User: An arginine on one of the target's helices, with two lysines nearby, marks this site on a DUF3783 domain-containing protein from Eubacteriales. How does a 74-residue minibinder meet it?

Target: MREMVLYYNTVQNPNVAKLKGVLVRMGVRIKNITPEQVTQTVGYLAGIEGYPESEIPEVLPVIEEEMLVMRGFTSRRMDELLMNLRKAGVPKIALKAVVTESNCGWSFYHLYEEIREEHKKMSL

Starting binder: QIYEFLSKKYSEKQREKILKLLKDLPEPLLKAFISGRDADFKKARIYMADYLLDNGLSPEEFFKEIDEIEKANQ

This is the structural model for those sequences.
């Protein structure tokens, strides 16, 4: 399974080029997630077979935070990615996750809600 | 056994810092991290790696030591 990052960015920031540079150097595929895609399943966005495109609702919920979601990483490669981002001068991205069997069927927005709550609890 | 591995790689101050960091982890994530066995382990690993990096410590070296301890303990 090839390494992939689902990257959601809501603002122009100077770190996007650095972040994508790290991903390219590591041979990691990049899937840019758009605001209109946030109701699609994680599995669909990650290109996983068996996760069809969902109907887009008339009113889309809004994600206002940067998100970085990893698919197909070993633990060592995940550690390497996080370290390389820091070395490249990319500030910590608060909302990060891995694609799992249990969250593949979740909408991207539901994943956002879950990891936002997790991060809030962990930000001691 | 974890103290022995930590003492080989880290100074006394760094060892105290690492043990303190483990103490401050939320209990569900600490348990998932220690078990090393399910999807919660990867979530705990992300938060731990960020925490280690924020504190000037190498996640690669830290997790290598933990993996070696887990391997020895079955």
């Amino acid at each position: 399974m090839r390494e992939m990052v689902l990257y959601y960015n809501t603002v122009q920031n100077p770190n996007v080029a650095k972040l994508k540079g790290v991903l390219v150097r590591m041979g990691v595929r990049i899937k840019n997630i758009t605001p209109e895609q946030v109701t699609q399943t994680v599995g669909y966005l990650a290109g996983i077979e068996g996760y069809p495109e969902s109907e887009i609702p008339e009113v889309l919920p809004v994600i206002e935070e940067e998100m970085l979601v990893m698919r197909g990483f070993t633990s060592r490669r995940m550690d390497e990615l996080l370290m390389n981002l820091r070395k490249a001068g990319v500030p910590k991205i608060a909302l990060k996750a891995v694609v799992t069997e249990s969250n593949c069927g979740w909408s991207f927005y539901h994943l956002y809600e879950e990891i936002r709550e997790e991060h809030k609890k962990m930000s001691l | 056994q974890i103290y022995e591995f930590l003492s080989k790689k880290y100074s006394e101050k760094q060892r105290e810092k690492i043990l303190k960091l483990l103490k401050d982890l939320p209990e569900p994530l600490l348990k998932a991290f220690i078990s090393g066995r399910d999807a919660d382990f990867k979530k705990a690993r992300i938060y731990m790696a960020d925490y280690l990096l924020d504190n000037g410590l190498s996640p690669e070296e830290f997790f290598k030591e933990i993996d070696e301890i887990e391997k020895a303990n079955q």

Reply: Mainly through its fourth helix, which faces that arginine, Arg86, along with the target's Lys92, Lys96 and a nonpolar patch around Met78. All structures and binding outcomes here come from prediction, not experiment.

User: What do the binder mutations Tyr47→His and Asp50→Gln do?

Reply: Predicted affinity decreases sharply, and the binder has no reliable placement. In helix 4, Tyr47 hydrogen-bonds to the target's Glu118, while Asp50 forms salt bridges with Arg86 and Lys96. Histidine is shorter and glutamine uncharged, so either could be responsible.

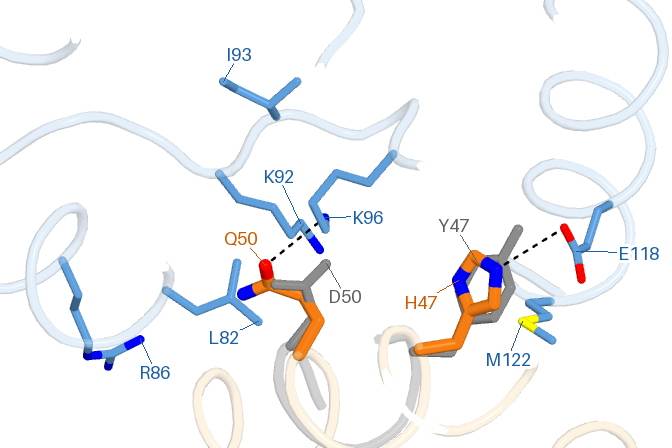
Tyr47→His and Asp50→Gln near the target's Arg86, Lys96 and Glu118, with old side chains gray, new ones orange and target residues blue. Here and below, any dashes link polar atoms that lie close in one sampled model; the description keeps to bonds found in a majority of the models.

User: What about Pro26→Leu, Lys42→Gly, Leu53→His and Phe63→Leu?

Reply: There is a large decrease in predicted affinity, with no dependable pose. Glycine removes the helix 4 side chain lying against the target's Met78 and Val98, and histidine brings polarity to its Leu82 and Met83. The original Pro26 and Phe63 also touch the target, so the cause is hard to locate.

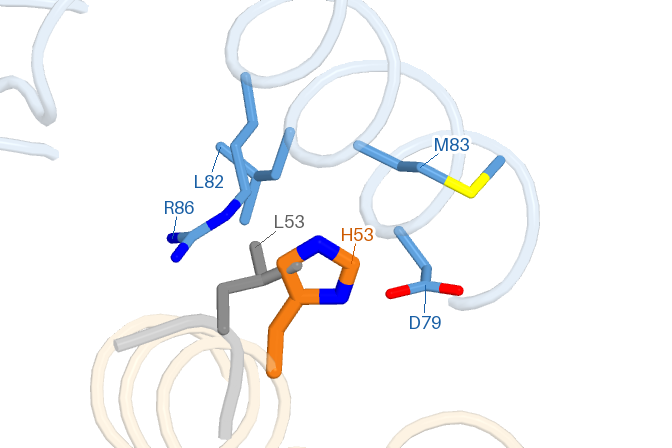
Leu53→His beside the target's Leu82, Met83 and Arg86.

User: And Asp50→Asn with Asp54→Leu?

Reply: Predicted affinity decreases steeply, leaving the docking uncertain. These aspartates, one helical turn apart, share the target's Arg86, with Asp50 also pairing with Lys96 and Asp54 with Lys92. Neutralizing both probably leaves that positive cluster without partners.

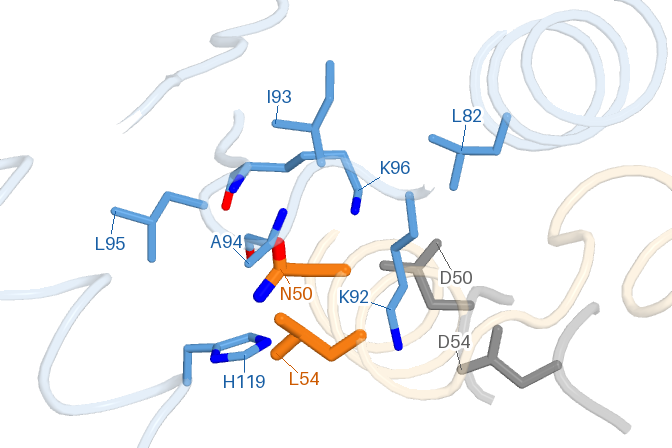
Asp50→Asn and Asp54→Leu, laid onto the earlier pose, near the target's Lys92 and Lys96.

User: How do Ala39→Val, Tyr47→Leu, Asp54→Trp and Pro59→Glu fare?

Reply: They bring a large decrease in predicted affinity, and no trustworthy complex emerges. Leucine cannot make Tyr47's hydrogen bond, nor tryptophan Asp54's salt bridges. In helix 5, glutamate replaces a proline touching the target's Asp79, which may add repulsion.

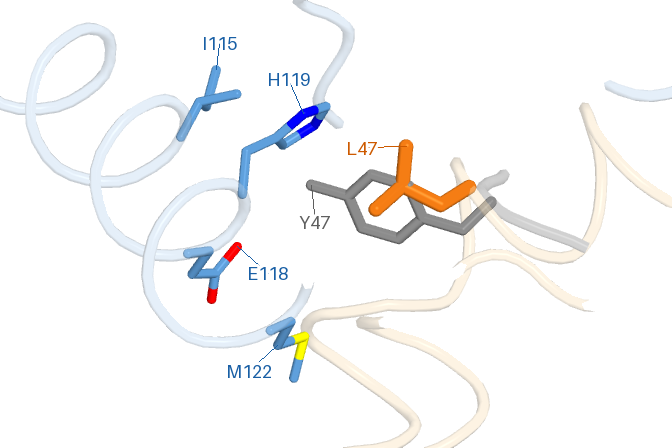
Tyr47→Leu by the target's Glu118, His119 and Met122.

User: Suppose the mutations are Lys43→Gln, Tyr47→Ala, Asp50→Ser and Glu60→Asp.

Reply: Predicted affinity decreases, and the pose is unresolved. Binder residues Lys43 and Tyr47 both engage the target's Glu118; this design gives up the former's charge and the latter's ring. Serine also removes Asp50's charge, so the individual effects are inseparable.

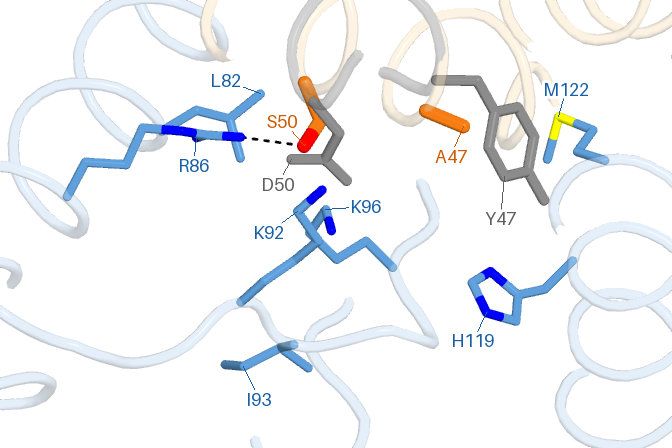
Asp50→Ser and Tyr47→Ala near the target's Arg86, Lys96 and Met122.

User: What happens with Leu29→Ala, Phe33→Trp, Phe41→Gln and Lys42→Leu?

Reply: The design decreases predicted affinity and docks differently. Position 29 in helix 3 leaves the target's Met122, and position 42 loses Met78, Val98 and its hydrogen bond to the Phe73 backbone. The new Trp33 finds the target's Val24, apparently too little compensation.

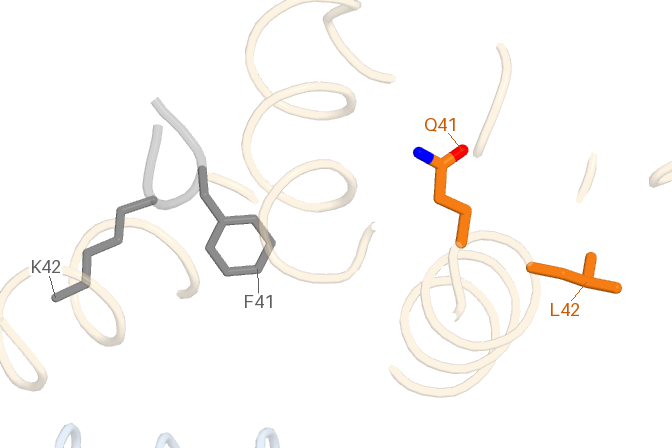
Lys42→Leu and Phe41→Gln, with the old binder laid onto the new pose and no target residue close enough to draw.

User: And Leu29→Arg with Asp50→Glu?

Reply: Again, predicted affinity decreases. Glu50 keeps the salt bridges to the target's Arg86 and Lys96, but Arg29 loses Met122, as does the binder's Pro26, and Tyr47's hydrogen bond disappears. The longer acid may shift the helix, or arginine may suit the methionine poorly.

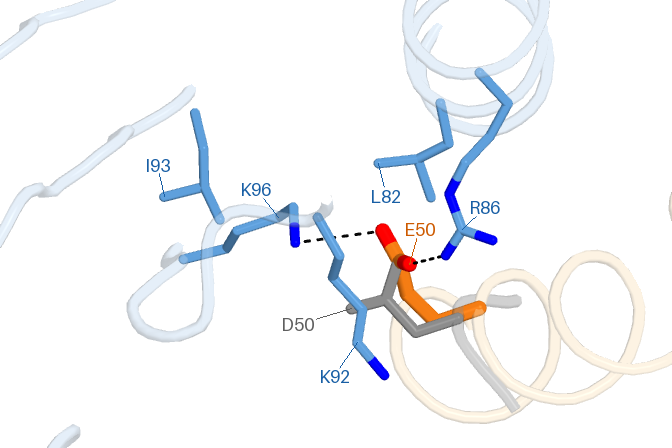
Asp50→Glu among the target's Leu82, Arg86 and Lys96.

User: What follows from Asp54→Tyr and Glu60→Lys?

Reply: A sharp decrease in predicted affinity, with no credible placement. Tyrosine cannot replace Asp54's salt bridges to the target's Arg86 and Lys92. Glu60, in helix 5, only grazes Met83, making position 54 the likelier cause, though the charge reversal could contribute.

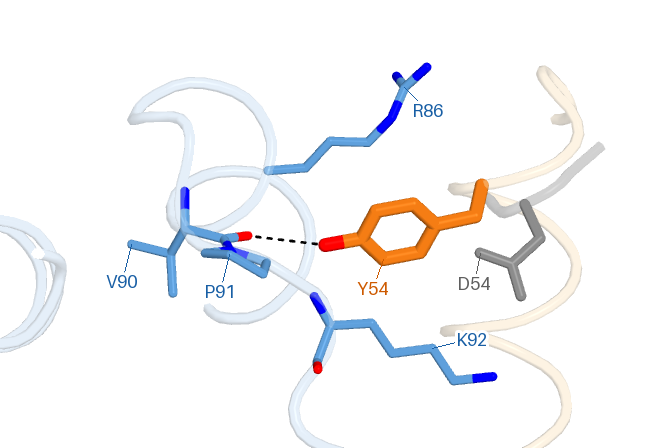
Asp54→Tyr next to the target's Arg86 and Lys92.

User: How about Glu12→Pro and Lys43→Gln?

Reply: Predicted affinity increases, making this the best design so far. Position 43 trades its salt bridge with the target's Glu118 for a hydrogen bond to the Lys96 backbone and contact with Ala97. An amide suits a strand's exposed backbone, which may outweigh the lost contacts of binder Pro26 with Met122 and Tyr47 with His119.

Pro12, in helix 2, makes no lasting contact but could affect the fold. Gln43 also appears in an earlier, lower-ranked design, so its context seems to matter.

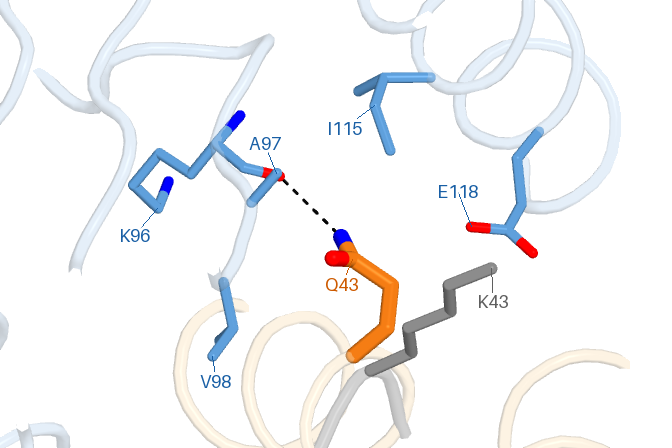
Lys43→Gln near the target's Lys96, Ala97 and Glu118.

User: Keeping those, what do Leu29→Phe, Lys42→Arg, Leu53→Ile and Phe63→Leu do?

Reply: Predicted affinity decreases relative to the best design so far. Arg42 retains the target's Phe73 backbone and Val98 but loses Met78, while Phe29 loses a faint touch on Met122. Ile53 keeps leucine's partners, although its branched side chain is less favorable in a helix.

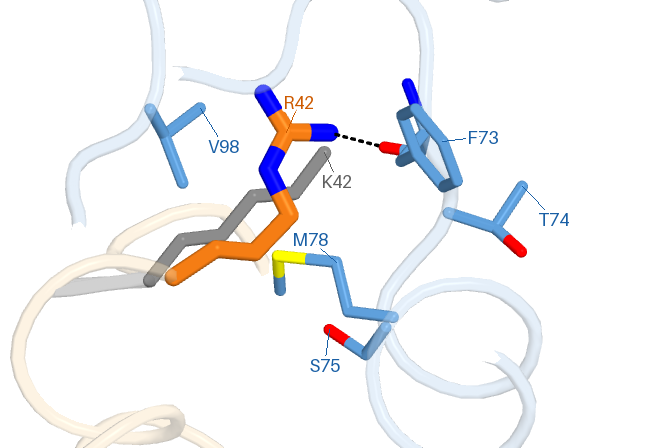
Lys42→Arg beside the target's Phe73, Met78 and Val98.

User: And Pro28→Arg, Ala49→Thr, Asp50→Ser and Phe63→Leu?

Reply: Together they decrease predicted affinity. Arg28 gains a salt bridge to the target's Glu118, and Thr49 a hydrogen bond to Asp79. However, Ser50 offers only a hydrogen bond to Lys96 in place of aspartate's salt bridges, a loss the additions may not repay.

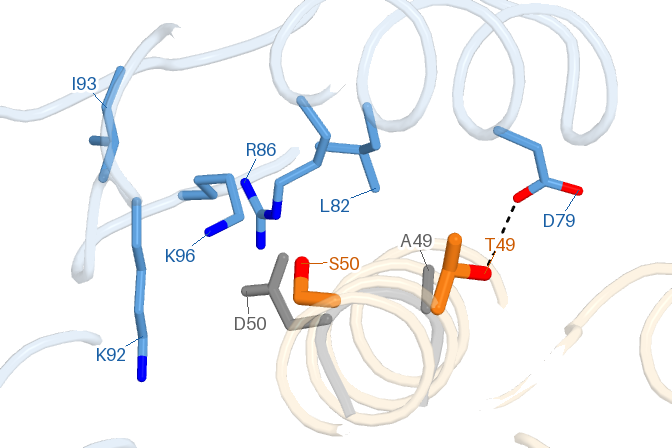
Asp50→Ser and Ala49→Thr near the target's Asp79, Arg86 and Lys96.

User: What comes of Arg45→Gln with Tyr47→Phe?

Reply: The predicted affinity decreases. Gln45, in helix 4, hydrogen-bonds to the target's Ser75 but loses arginine's salt bridge to Asp79. Phe47 still lies against Met122, yet lacks the hydroxyl that bonds to Glu118. Binder Lys42 also loses Phe73 and Met78, suggesting that shape alone is insufficient here.

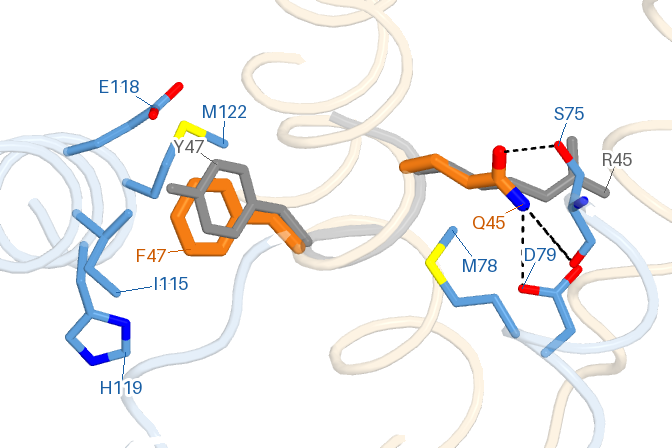
Tyr47→Phe and Arg45→Gln with the target's Ser75, Asp79 and Glu118.

User: And Leu29→Ile with Arg45→Met?

Reply: This pair decreases predicted affinity. Ile29 settles against the target's Met122, and nearby binder prolines gain contacts. But Met45 cannot pair with Asp79, and Lys42 again loses Phe73 and Met78. Both designs replacing Arg45 share that loss, hinting that arginine helps position this end of the helix.

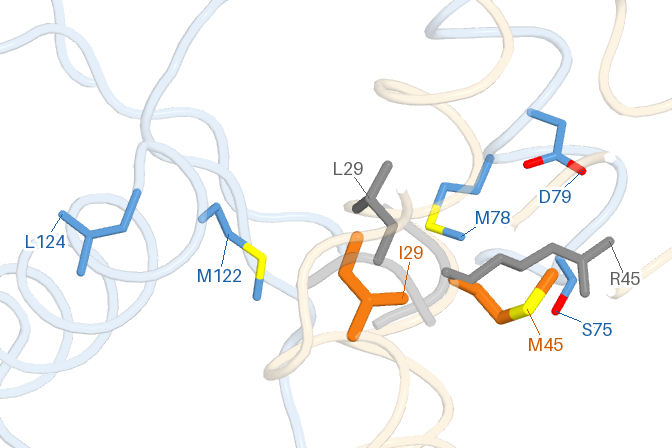
Arg45→Met and Leu29→Ile near the target's Asp79 and Met122.

User: What about Leu29→Met, Lys42→Gln, Arg45→Gly and Asp50→Leu?

Reply: Predicted affinity decreases greatly, and the binder's position becomes uncertain. The charges that meet the target's Asp79, Arg86 and Lys96 disappear together, and glycine may also loosen helix 4.

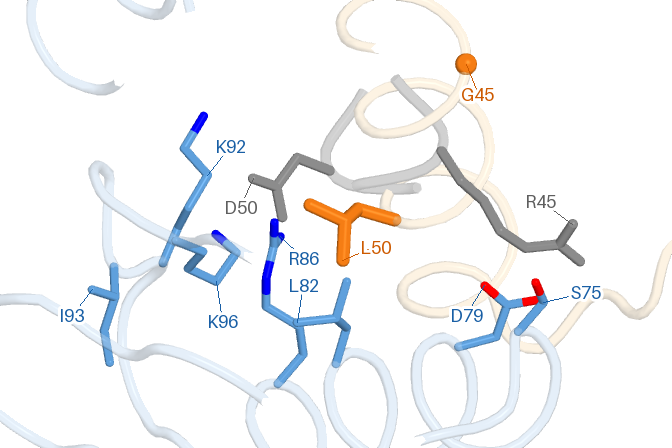
Asp50→Leu and Arg45→Gly, laid onto the earlier pose, near the target's Asp79, Arg86 and Lys96.

User: How do Leu22→Ile, Asp38→Lys, Phe41→Asn and Glu60→Gln fare?

Reply: They increase predicted affinity and give a new best design so far. Gln60 rests against the target's Met83, where glutamate only brushes it, and removing a negative charge near Asp79 may help. Binder Lys42 exchanges its Phe73 hydrogen bond for contact with Thr74. The other mutated residues lack persistent target contacts, and no single mutation can take the credit.

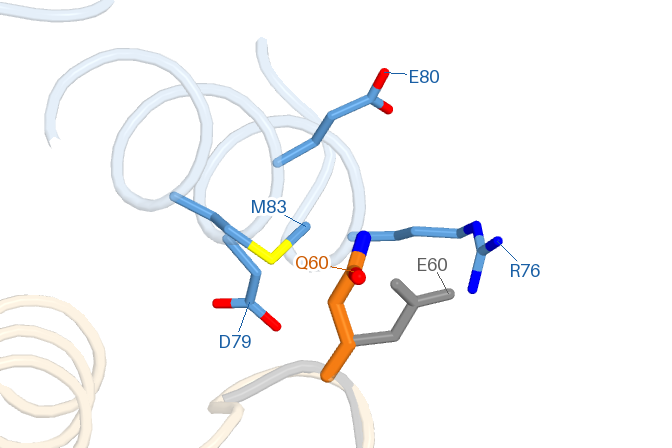
Glu60→Gln near the target's Asp79, Glu80 and Met83.

User: With those carried forward, what about Glu65→Lys and Asn73→Glu?

Reply: Predicted affinity increases, so this becomes the best design so far. Neither binder position, in helix 5 and the terminal loop respectively, holds onto the target before or after. The contacts do not explain the gain.

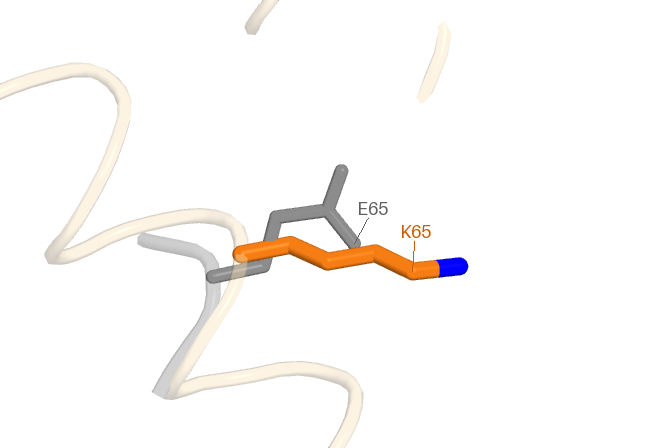
Glu65→Lys, with no target residue close enough to draw.

User: On that background, what do Ala39→Pro and Lys42→Leu do?

Reply: Here predicted affinity decreases. Leu42 keeps the target's Val98 and gains Ser75, but loses Thr74 and Met78; lysine's long, flexible chain may fit better. Pro39 stays clear of the target, though it could reshape the loop before helix 4.

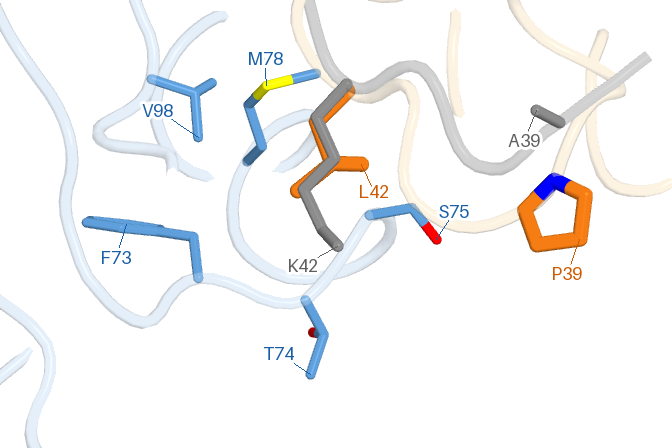
Lys42→Leu and Ala39→Pro near the target's Thr74, Met78 and Val98.

User: And Leu29→Ile, Ile46→Gln, Tyr47→Leu and Phe63→His?

Reply: The result is a decrease in predicted affinity. Ile46, in helix 4, nestles among the target's Met70, Met78, Lys96 and Ala97; glutamine bonds to the Lys96 backbone but loses Met70 and Ala97. Leu47 keeps Met122 and loses Glu118. New hydrogen bonds elsewhere apparently fail to offset these losses.

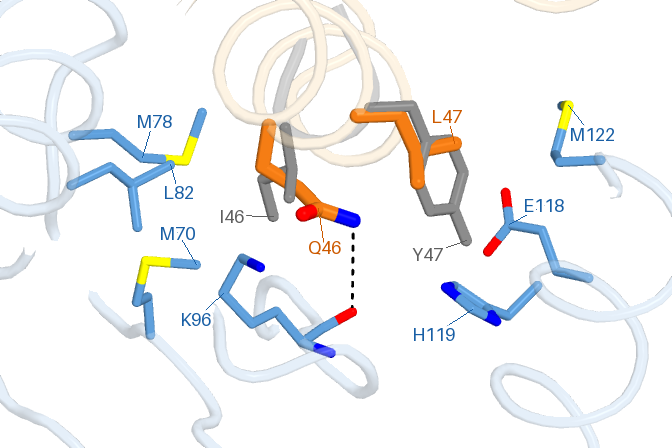
Ile46→Gln and Tyr47→Leu near the target's Met70, Lys96, Glu118 and Met122.

User: Which design is best overall?

Reply: The one combining Glu12→Pro, Leu22→Ile, Asp38→Lys, Phe41→Asn, Lys43→Gln, Glu60→Gln, Glu65→Lys and Asn73→Glu. Its predicted affinity is far above the starting binder's, and its interface is modelled with confidence.

Final binder: QIYEFLSKKYSPKQREKILKLIKDLPEPLLKAFISGRKADNKQARIYMADYLLDNGLSPQEFFKKIDEIEKAEQ

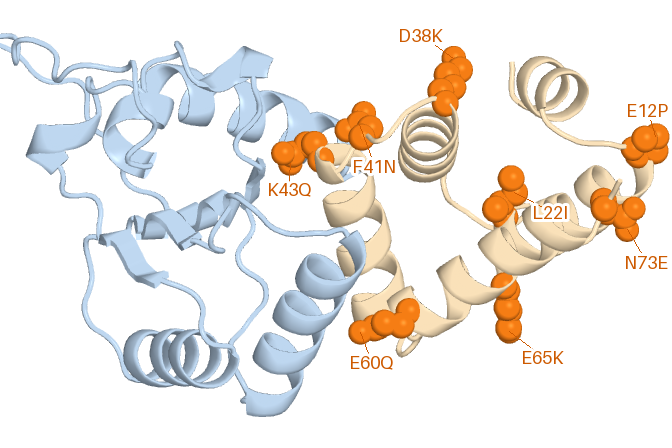
The final complex, with the target pale blue, the binder pale orange and side chains that differ from the start as orange spheres.

User: What does this target want from a binder?

Reply: The predictions favor a helix that matches the site's charges around a nonpolar center, although every design changes several residues, so individual roles remain inferences. Binder Asp50 and Asp54 supply short acids for the target's Arg86, Lys92 and Lys96, while Arg45 supplies a positive charge for Asp79.

Binder Ile46 and Leu53 provide hydrophobic side chains for the patches around the target's Met78 and Leu82. Tyr47 offers a ring to Met122 and a hydroxyl to Glu118, and Lys42 stretches across Met78 and Val98. The favored design also has neutral amides: Gln43 bonding to the target's Lys96 and Val98 backbone, and Gln60 beside Asp79.

The predictions argue against neutralizing the aspartates or Arg45, replacing Tyr47 or Lys42, and making positions 46 or 53 polar, even when new contacts appear elsewhere.